# Fitting a nanobody to the helices of a DksA/TraR protein

A helical surface that mixes leucine and methionine with charged and amide side chains poses a double problem: a binder must cover the nonpolar groups while leaving the polar ones access to water or a suitable partner. The surface considered here belonged to a zinc finger DksA/TraR C4-type domain-containing protein from Burkholderiales, and the binder was a nanobody (VHH).

Target sequence: MSATLHPDPGLLATGVVHVDELKARLLARARELMAQDAVLRERLASQQSVTTNTFVAGTEGACATEADDEVIALLRHEQDELRAVQDALTRLAEGTYGACLECDEPIGAMRLSVLPEAALCVGCQGMAEHRAGHQASR

Starting nanobody sequence: QVQLVESGGGLVQPGGSLRLSCAASGFTFSKSQMNWYRQVPGQGLEWVTSIFIGDITSYADSVKGRFTVSRDNPKSTVSLQMNSLKPEDTGVYYCMAWDTEQPGGEHWGQGTQVTVSS

Folding the sequences together gives this model.
């Protein structure tokens, strides 16, 4: 094996957690997020219908706007997570899974076992969060 | 401008089959997650299935094993093969795209009616 520069196939499986297991977890999470997306969209449609009926009083329009903003924020939060899951599935299909998008170093088996959708190593994730504020709560 | 157009809906008897199609234009189809939703009378909006980049698929439990989603990136189409149809599958079926090249880039079709009735 000294003639090859490729790592052993076992090392490509990210150490403790197999790629197949991570893919299954990502798919299960994607299914959950898609089902919740439909629930939130139905909730928004129902709230907008009620809001439309109550806009005759000016102050009630402001309350309806706040209710819509809350559901929209929840929907955006779940869509952001779904995008991260979709991007991770794409990296698995392209063979680039496990490398930090910022610095190209390994994200690490431990981090991926906890957060299969992770795109950045811990160091680069910390730098991105400082630049953007509280991205972890999104 | 972005356009999604569903087709293939109609009236079918229980146990029958239909194939829905969604033709897309105006965005990078191959880099979009494609989704099918349905609006069921009296029950509201329900997610049916998704096909991700790389042709990875996911299905709601109510349709798994009966429905098959597929995509044709060169033709910018997504299809939904629906077999063993039940009256509970009646509804308006919507194609939806999440365009990864634009923030908040979701696009909806106008829907196609599927009616499963004896």
């Amino acid at each position: 094996m000294s003639a090859t520069l490729h790592p052993d196939p076992g090392l490509l499986a990210t150490g403790v957690v197999h790629v197949d297991e991570l893919k299954a977890r990502l798919l299960a999470r994607a299914r959950e997020l898609m089902a919740q997306d439909a629930v939130l969209r139905e909730r928004l449609a129902s709230q907008q219908s009620v809001t439309t009926n109550t806009f005759v009083a000016g102050t009630e329009g402001a309350c309806a706007t706040e209710a819509d903003d809350e559901v929209i924020a929840l929907l955006r939060h779940e869509q952001d997570e779904l995008r991260a899951v979709q991007d991770a599935l794409t990296r698995l299909a392209e063979g680039t899974y496990g490398a930090c998008l910022e610095c190209d170093e390994p994200i690490g088996a431990m981090r991926l076992s906890v957060l299969p959708e992770a795109a950045l190593c811990v160091g680069c994730q910390g730098m991105a969060e400082h630049r953007a504020g509280h991205q972890a709560s999104r | 401008q972005v356009q999604l157009v569903e087709s293939g809906g109609g009236l079918v008897q229980p146990g029958g089959s239909l194939r829905l199609s969604c033709a897309a234009s105006g965005f990078t189809f191959s880099k979009s997650q494609m989704n099918w939703y349905r609006q069921v009378p009296g029950q509201g909006l329900e997610w049916v299935t998704s096909i991700f980049i790389g042709d990875i698929t996911s299905y709601a439990d109510s349709v798994k094993g009966r429905f098959t989603v597929s995509r044709d990136n060169p033709k910018s189409t997504v299809s939904l093969q629906m077999n063993s149809l039940k009256p509970e599958d009646t509804g308006v079926y919507y194609c939806m795209a999440w365009d990864t090249e634009q923030p908040g880039g979701e696009h909806w079709g106008q829907g196609t009616q599927v009616t499963v009735s004896s």

All structures and outcomes below are model predictions, untested at the bench. Residues are numbered sequentially along each chain, without an antibody numbering scheme. Each mutant was compared with its parent, the best design up to that point.

In the starting complex, the nanobody's second binding loop, CDR2, lay against target L27, A30, Q86 and L89. Framework residues met target R31, M34, D37, A38, R41 and E42, while CDR3 reached from target M34 and R41 across to Q79, L82 and R83.

## CDR2 and the adjoining CDR1

The first mutant, F52L, underperformed the parent in silico by a wide margin. Binder F52 in CDR2 had spread its ring over target A30, Q86 and L89, whereas leucine reached only Q86. The nanobody shifted, and its E106 lost a hydrogen bond to target Q79. Leucine, though hydrophobic, probably lacked the breadth to span this patch.

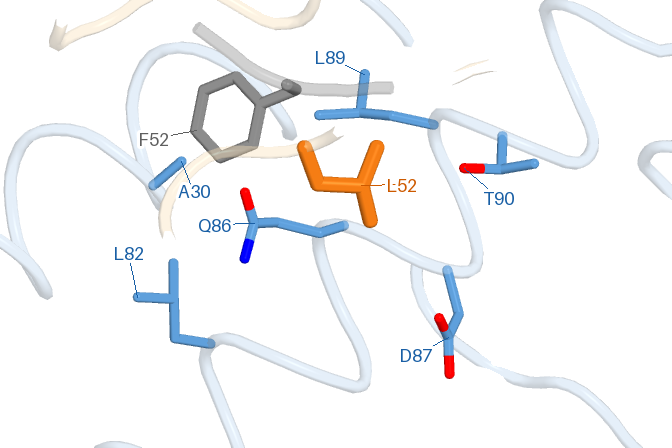
The F52L swap is shown with the old side chain in gray, the new one in orange and target residues, including A30, Q86 and L89, in blue. Each close-up shows one of several predicted models, with close polar atoms joined by dashes; some don't hold up in repeat predictions, and the text doesn't count them.

S50K brought a large predicted loss. The small CDR2 serine had only grazed target M34. Lysine lay against M34, formed a salt bridge with target D37 and hydrogen-bonded to Q79, but it also approached the positive charge of target R41, and the nanobody docked differently. The original arrangement may have had no room for a long, charged side chain here.

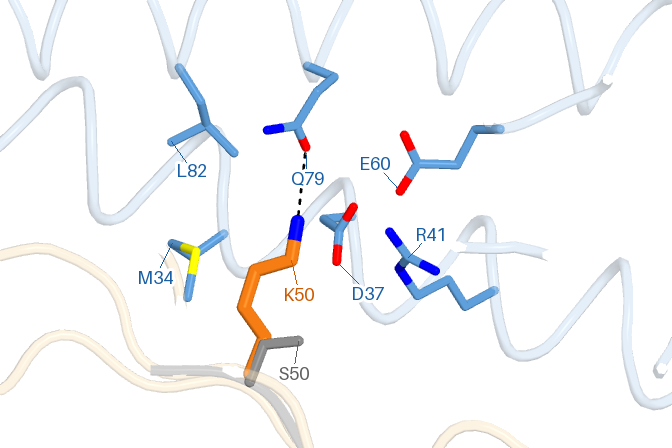
S50K is shown near target M34, D37, R41 and Q79, with the old binder laid onto the new pose.

The double mutant F52Y/I56V came out behind in the prediction. Tyrosine stayed against target Q86 and L89 but gave up A30. Further along CDR2, isoleucine had touched target L27 and L89, and the shorter valine kept only L27. Both swaps thinned the nonpolar contact, so neither could be assigned the loss alone.

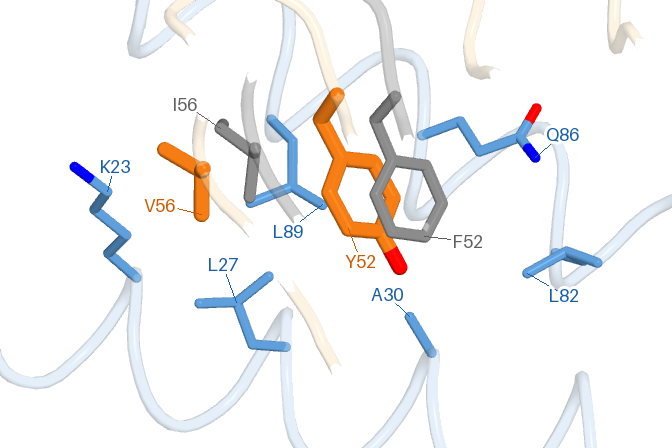
F52Y/I56V is shown with target residues including L27, A30, Q86 and L89.

With S50N, the nanobody underperformed in silico. Asparagine made fuller contact with target M34 than serine had, but binder L45 lost both its contact with target R41 and its backbone hydrogen bond to E42. Together with S50K, this suggested that a larger polar group at position 50 disturbed the seating of the nanobody.

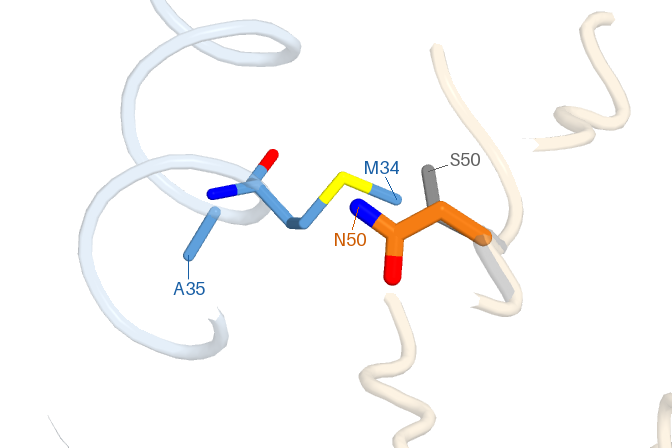
S50N is shown beside target M34 and A35, with the old binder superimposed on the new pose.

The CDR1 swap S32G gave a predicted loss. Neither serine nor glycine touched the target consistently, so the contacts did not explain the result. Glycine permits more backbone conformations and may have loosened the loop.

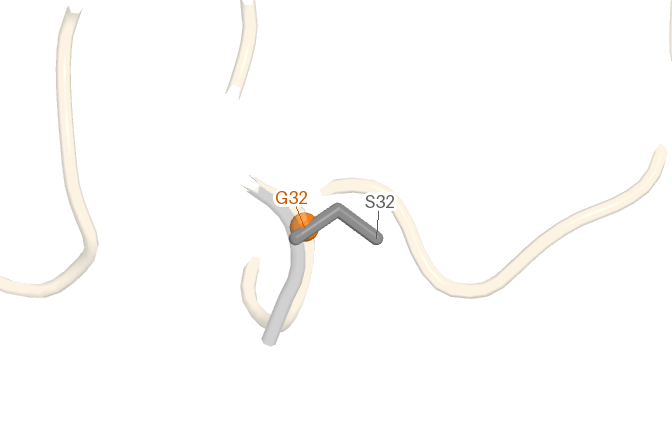
S32G is shown with no target residue near enough to draw.

F52L/D55G came out far behind in the prediction. In the parent, F52 had covered target A30, Q86 and L89, while its CDR2 neighbor D55 had no lasting contact. The mutant could not be placed reliably on the target, leaving no new contacts to interpret. F52L had already been costly alone, and any contribution from D55G remained unknown.

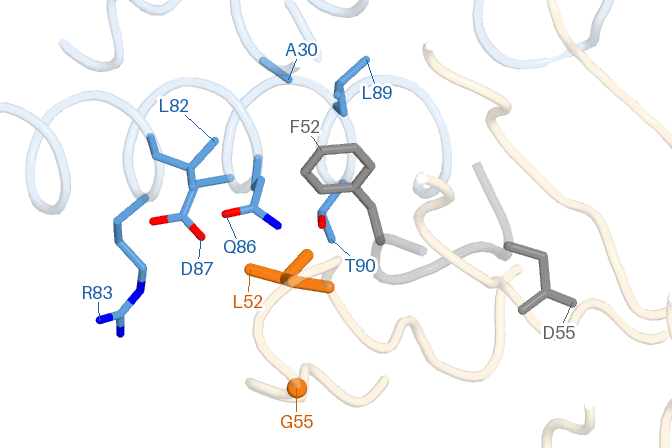
F52L/D55G is shown with target residues including A30, Q86 and L89.

## CDR2 along target L27 and R31

S58I outperformed the parent in silico. Serine had merely brushed target L27 and R31, whereas isoleucine settled against L27, A30 and R31. A branched hydrocarbon suits leucine and alanine, and it can also rest on the methylene groups of arginine. This added packing apparently outweighed the loss of contact between binder I56 and target L89. The S58I mutant became the parent.

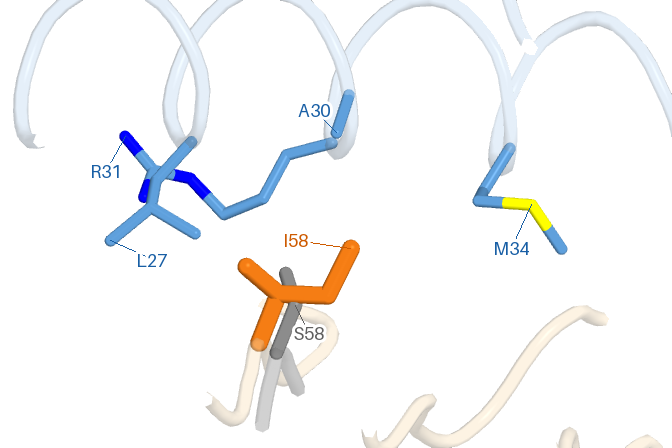
S58I is shown with target L27, A30, R31 and M34.

Next door, Y59E left the prediction essentially unchanged. Tyrosine and glutamate both made only glancing contact with target R31, and no salt bridge formed despite the opposite charges. Position 59 seemed too peripheral for the swap to matter, and the parent kept its tyrosine.

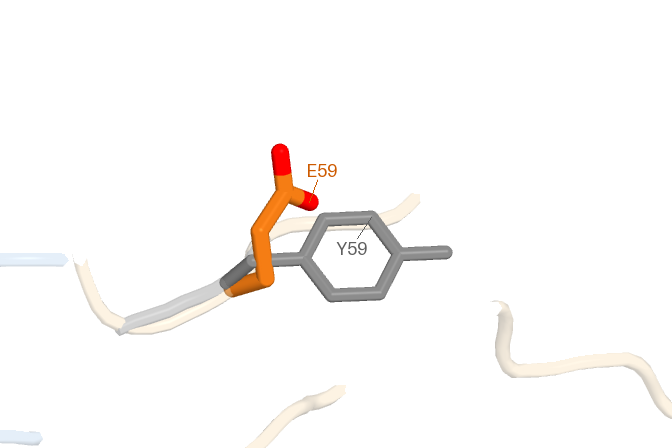
Y59E is shown with no target residue within drawing distance.

A large predicted loss followed from I53L/I56R. Binder I53 had rested on target T90, but leucine only skimmed M34 as the nanobody moved. Binder I56 had lain against target K23 and L27; arginine instead paired with target D87, close to the like charge of R83. Binder Q33 also lost its packing against target Q86. Exchanging a nonpolar contact for a charged one may have drawn CDR2 out of place, although the two swaps were not separated.

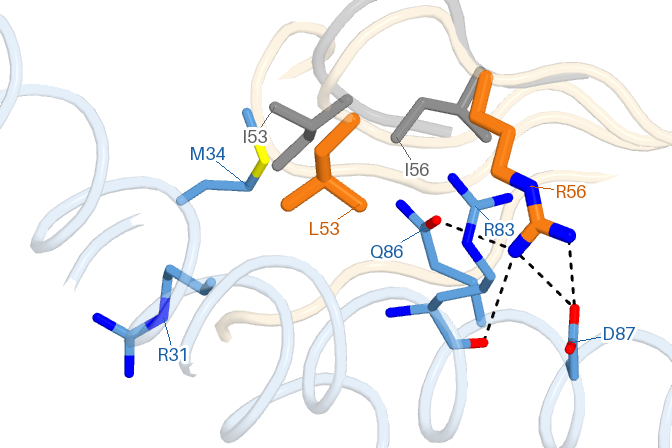
I53L/I56R is shown with target residues including M34, R83 and D87, with the old binder overlaid on the new pose.

## The loops facing the target helix from R76 to L89

Q33I/G104R came out ahead in the prediction. In CDR1, glutamine had touched target Q86, and isoleucine extended that contact to L82. In CDR3, glycine had made no steady contact, whereas arginine formed a salt bridge with target D80 and lay against R76 despite their shared charge. Elsewhere, binder F52 gained target L82, and binder I53 gained packing and a backbone hydrogen bond with target Q86.

Better burial of target L82, the new ion pair, or both could have supplied the gain. The two swaps joined S58I in the new parent.

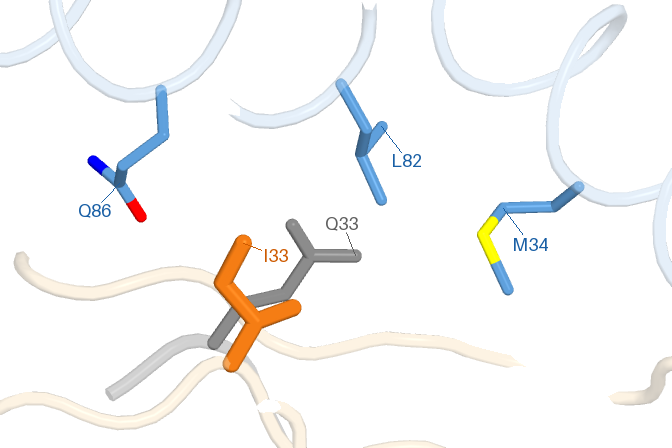
Q33I is shown with target M34, L82 and Q86.

I33F/I58D underperformed that parent heavily in silico. Phenylalanine kept target L82 but traded Q86 for M34. Aspartate retained target L27 and R31, even forming a salt bridge with the latter, but lost A30. As the nanobody shifted, its Y37 lost the hydrogen bond to target D37, and its L45 and F52 parted from target R41 and L82, respectively. Extra bulk at 33 or a carboxylate beside target L27 could have been responsible. In either case, the new salt bridge did not rescue the mutant.

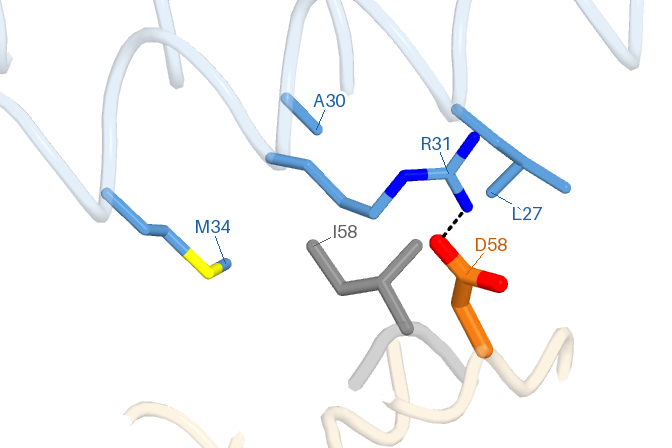
I58D is shown among target L27, A30, R31 and M34.

In CDR3, W98R/Q102P produced a predicted loss. Tryptophan had covered target M34, D37, Q79 and L82; arginine gave these up and sat near the positive charge of target R41. Proline lacked the backbone hydrogen bond that binder Q102 had made to target R83.

The effects spread. Binder D61 gained a salt bridge to target R31, and binder R104 came against the like-charged target R83. Meanwhile, binder F52 lost target L82, and binder I53 lost its hold on target Q86. Charge repulsion and proline's constraint on the loop were both plausible causes.

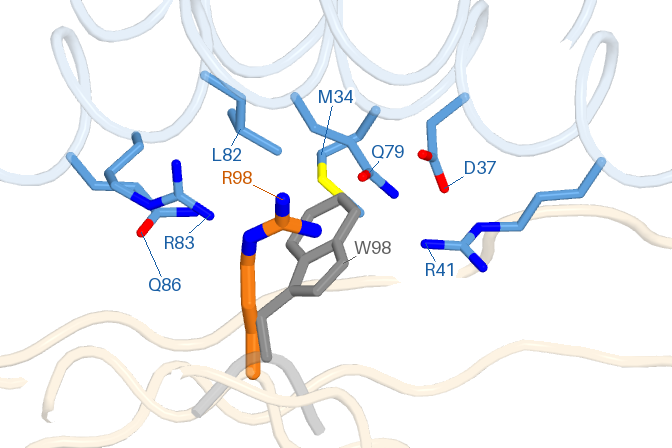
W98R is shown with target residues including M34, D37, R41, Q79 and L82.

The CDR2 swap I53Y came out behind in the prediction. Tyrosine preserved isoleucine's packing and backbone hydrogen bond with target Q86. The differences lay further away, where binder I56 lost target K23 and L27, and binder W98 lost target D37. The larger ring was probably accommodated at the expense of these other contacts.

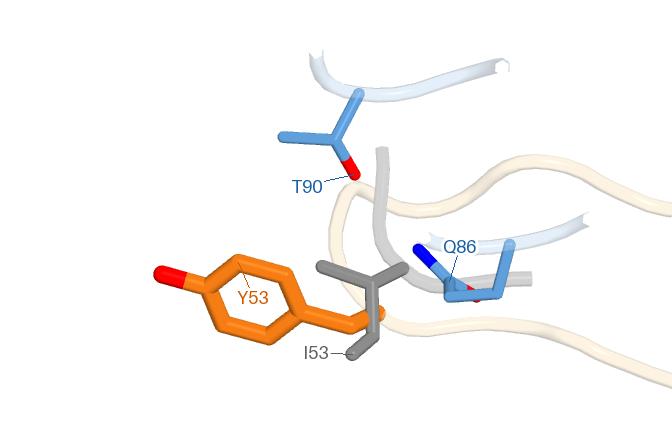
I53Y is shown next to target Q86 and T90.

I56V/D99P ran level with the parent in silico. Valine kept target K23 and L27 but no longer reached L89, and proline in CDR3 lost the backbone hydrogen bond from binder D99 to target R83. Those contacts appeared dispensable here, unless the swaps offset one another. The result hinted that tyrosine had been the greater problem in F52Y/I56V, though that mutant had a different parent. Neither swap was carried forward.

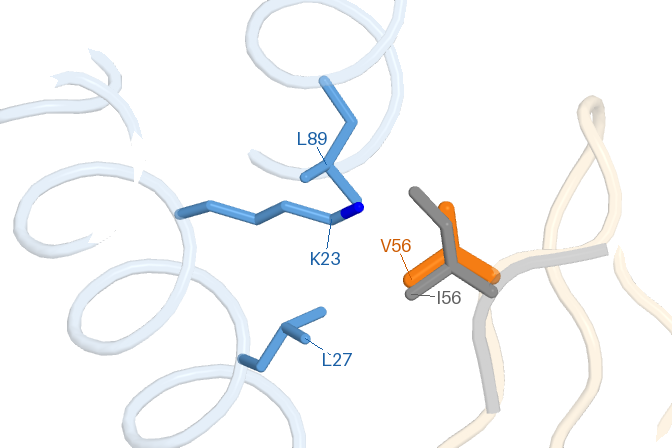
I56V is shown with target K23, L27 and L89.

W98L yielded neither a predicted gain nor a loss. Where tryptophan had touched target M34, D37, Q79 and L82, leucine kept only Q79, so the contacts did not explain the even result. This tolerance suggested that W98R/Q102P had suffered more from its charge or its proline than from removal of the ring. The parent retained tryptophan.

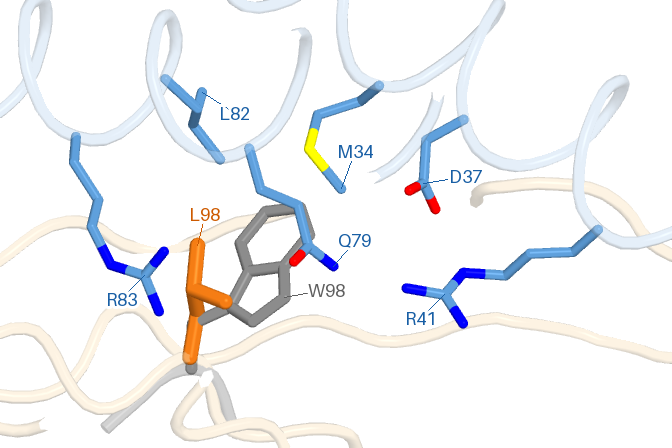
W98L is shown with target residues including M34, D37, Q79 and L82.

## The interface as a whole

The best design carried Q33I/S58I/G104R and far outperformed the starting nanobody in silico.

Final nanobody sequence: QVQLVESGGGLVQPGGSLRLSCAASGFTFSKSIMNWYRQVPGQGLEWVTSIFIGDITIYADSVKGRFTVSRDNPKSTVSLQMNSLKPEDTGVYYCMAWDTEQPRGEHWGQGTQVTVSS

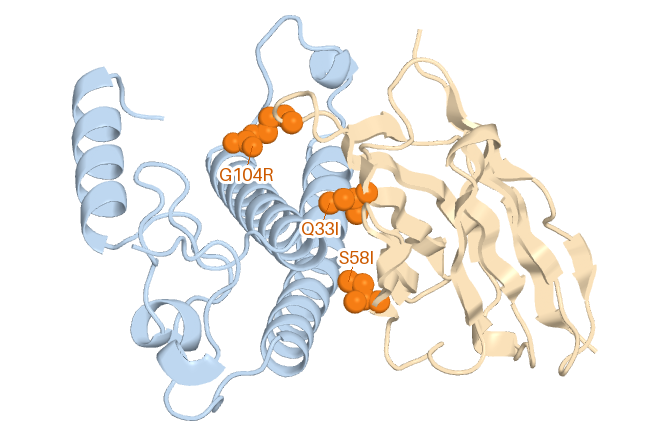
The whole final complex is shown with the target in pale blue, the binder in pale orange and the side chains changed by Q33I/S58I/G104R as orange spheres.

The predictions favored a binder that covered the target's nonpolar patch with well-fitted hydrophobic side chains. That meant phenylalanine at binder position 52, spanning target A30, L82, Q86 and L89, and isoleucine at 58, over target L27, A30 and R31. Isoleucine at 33, against target L82, and arginine at 104, opposite target D80, were favored as a pair. Branched aliphatic residues suited binder positions 53 and 56, while 98 accepted either tryptophan or leucine.

Around this core, the best design retained polar links from binder Y37 to target D37, from binder E106 to target R41 and Q79, and through backbone hydrogen bonds between CDR3 and target R83. Framework L45, W47 and W108 added packing, although they, like Y37 and E106, were never varied.

The predictions disfavored leucine at binder position 52, larger polar residues at 50, glycine at 32 and tyrosine at 53. Mutants that placed a charge at 56, 58 or 98 also fell behind, though each carried a second swap. Every mutant that moved the nanobody from its pose suffered a large predicted loss, even when it gained a salt bridge.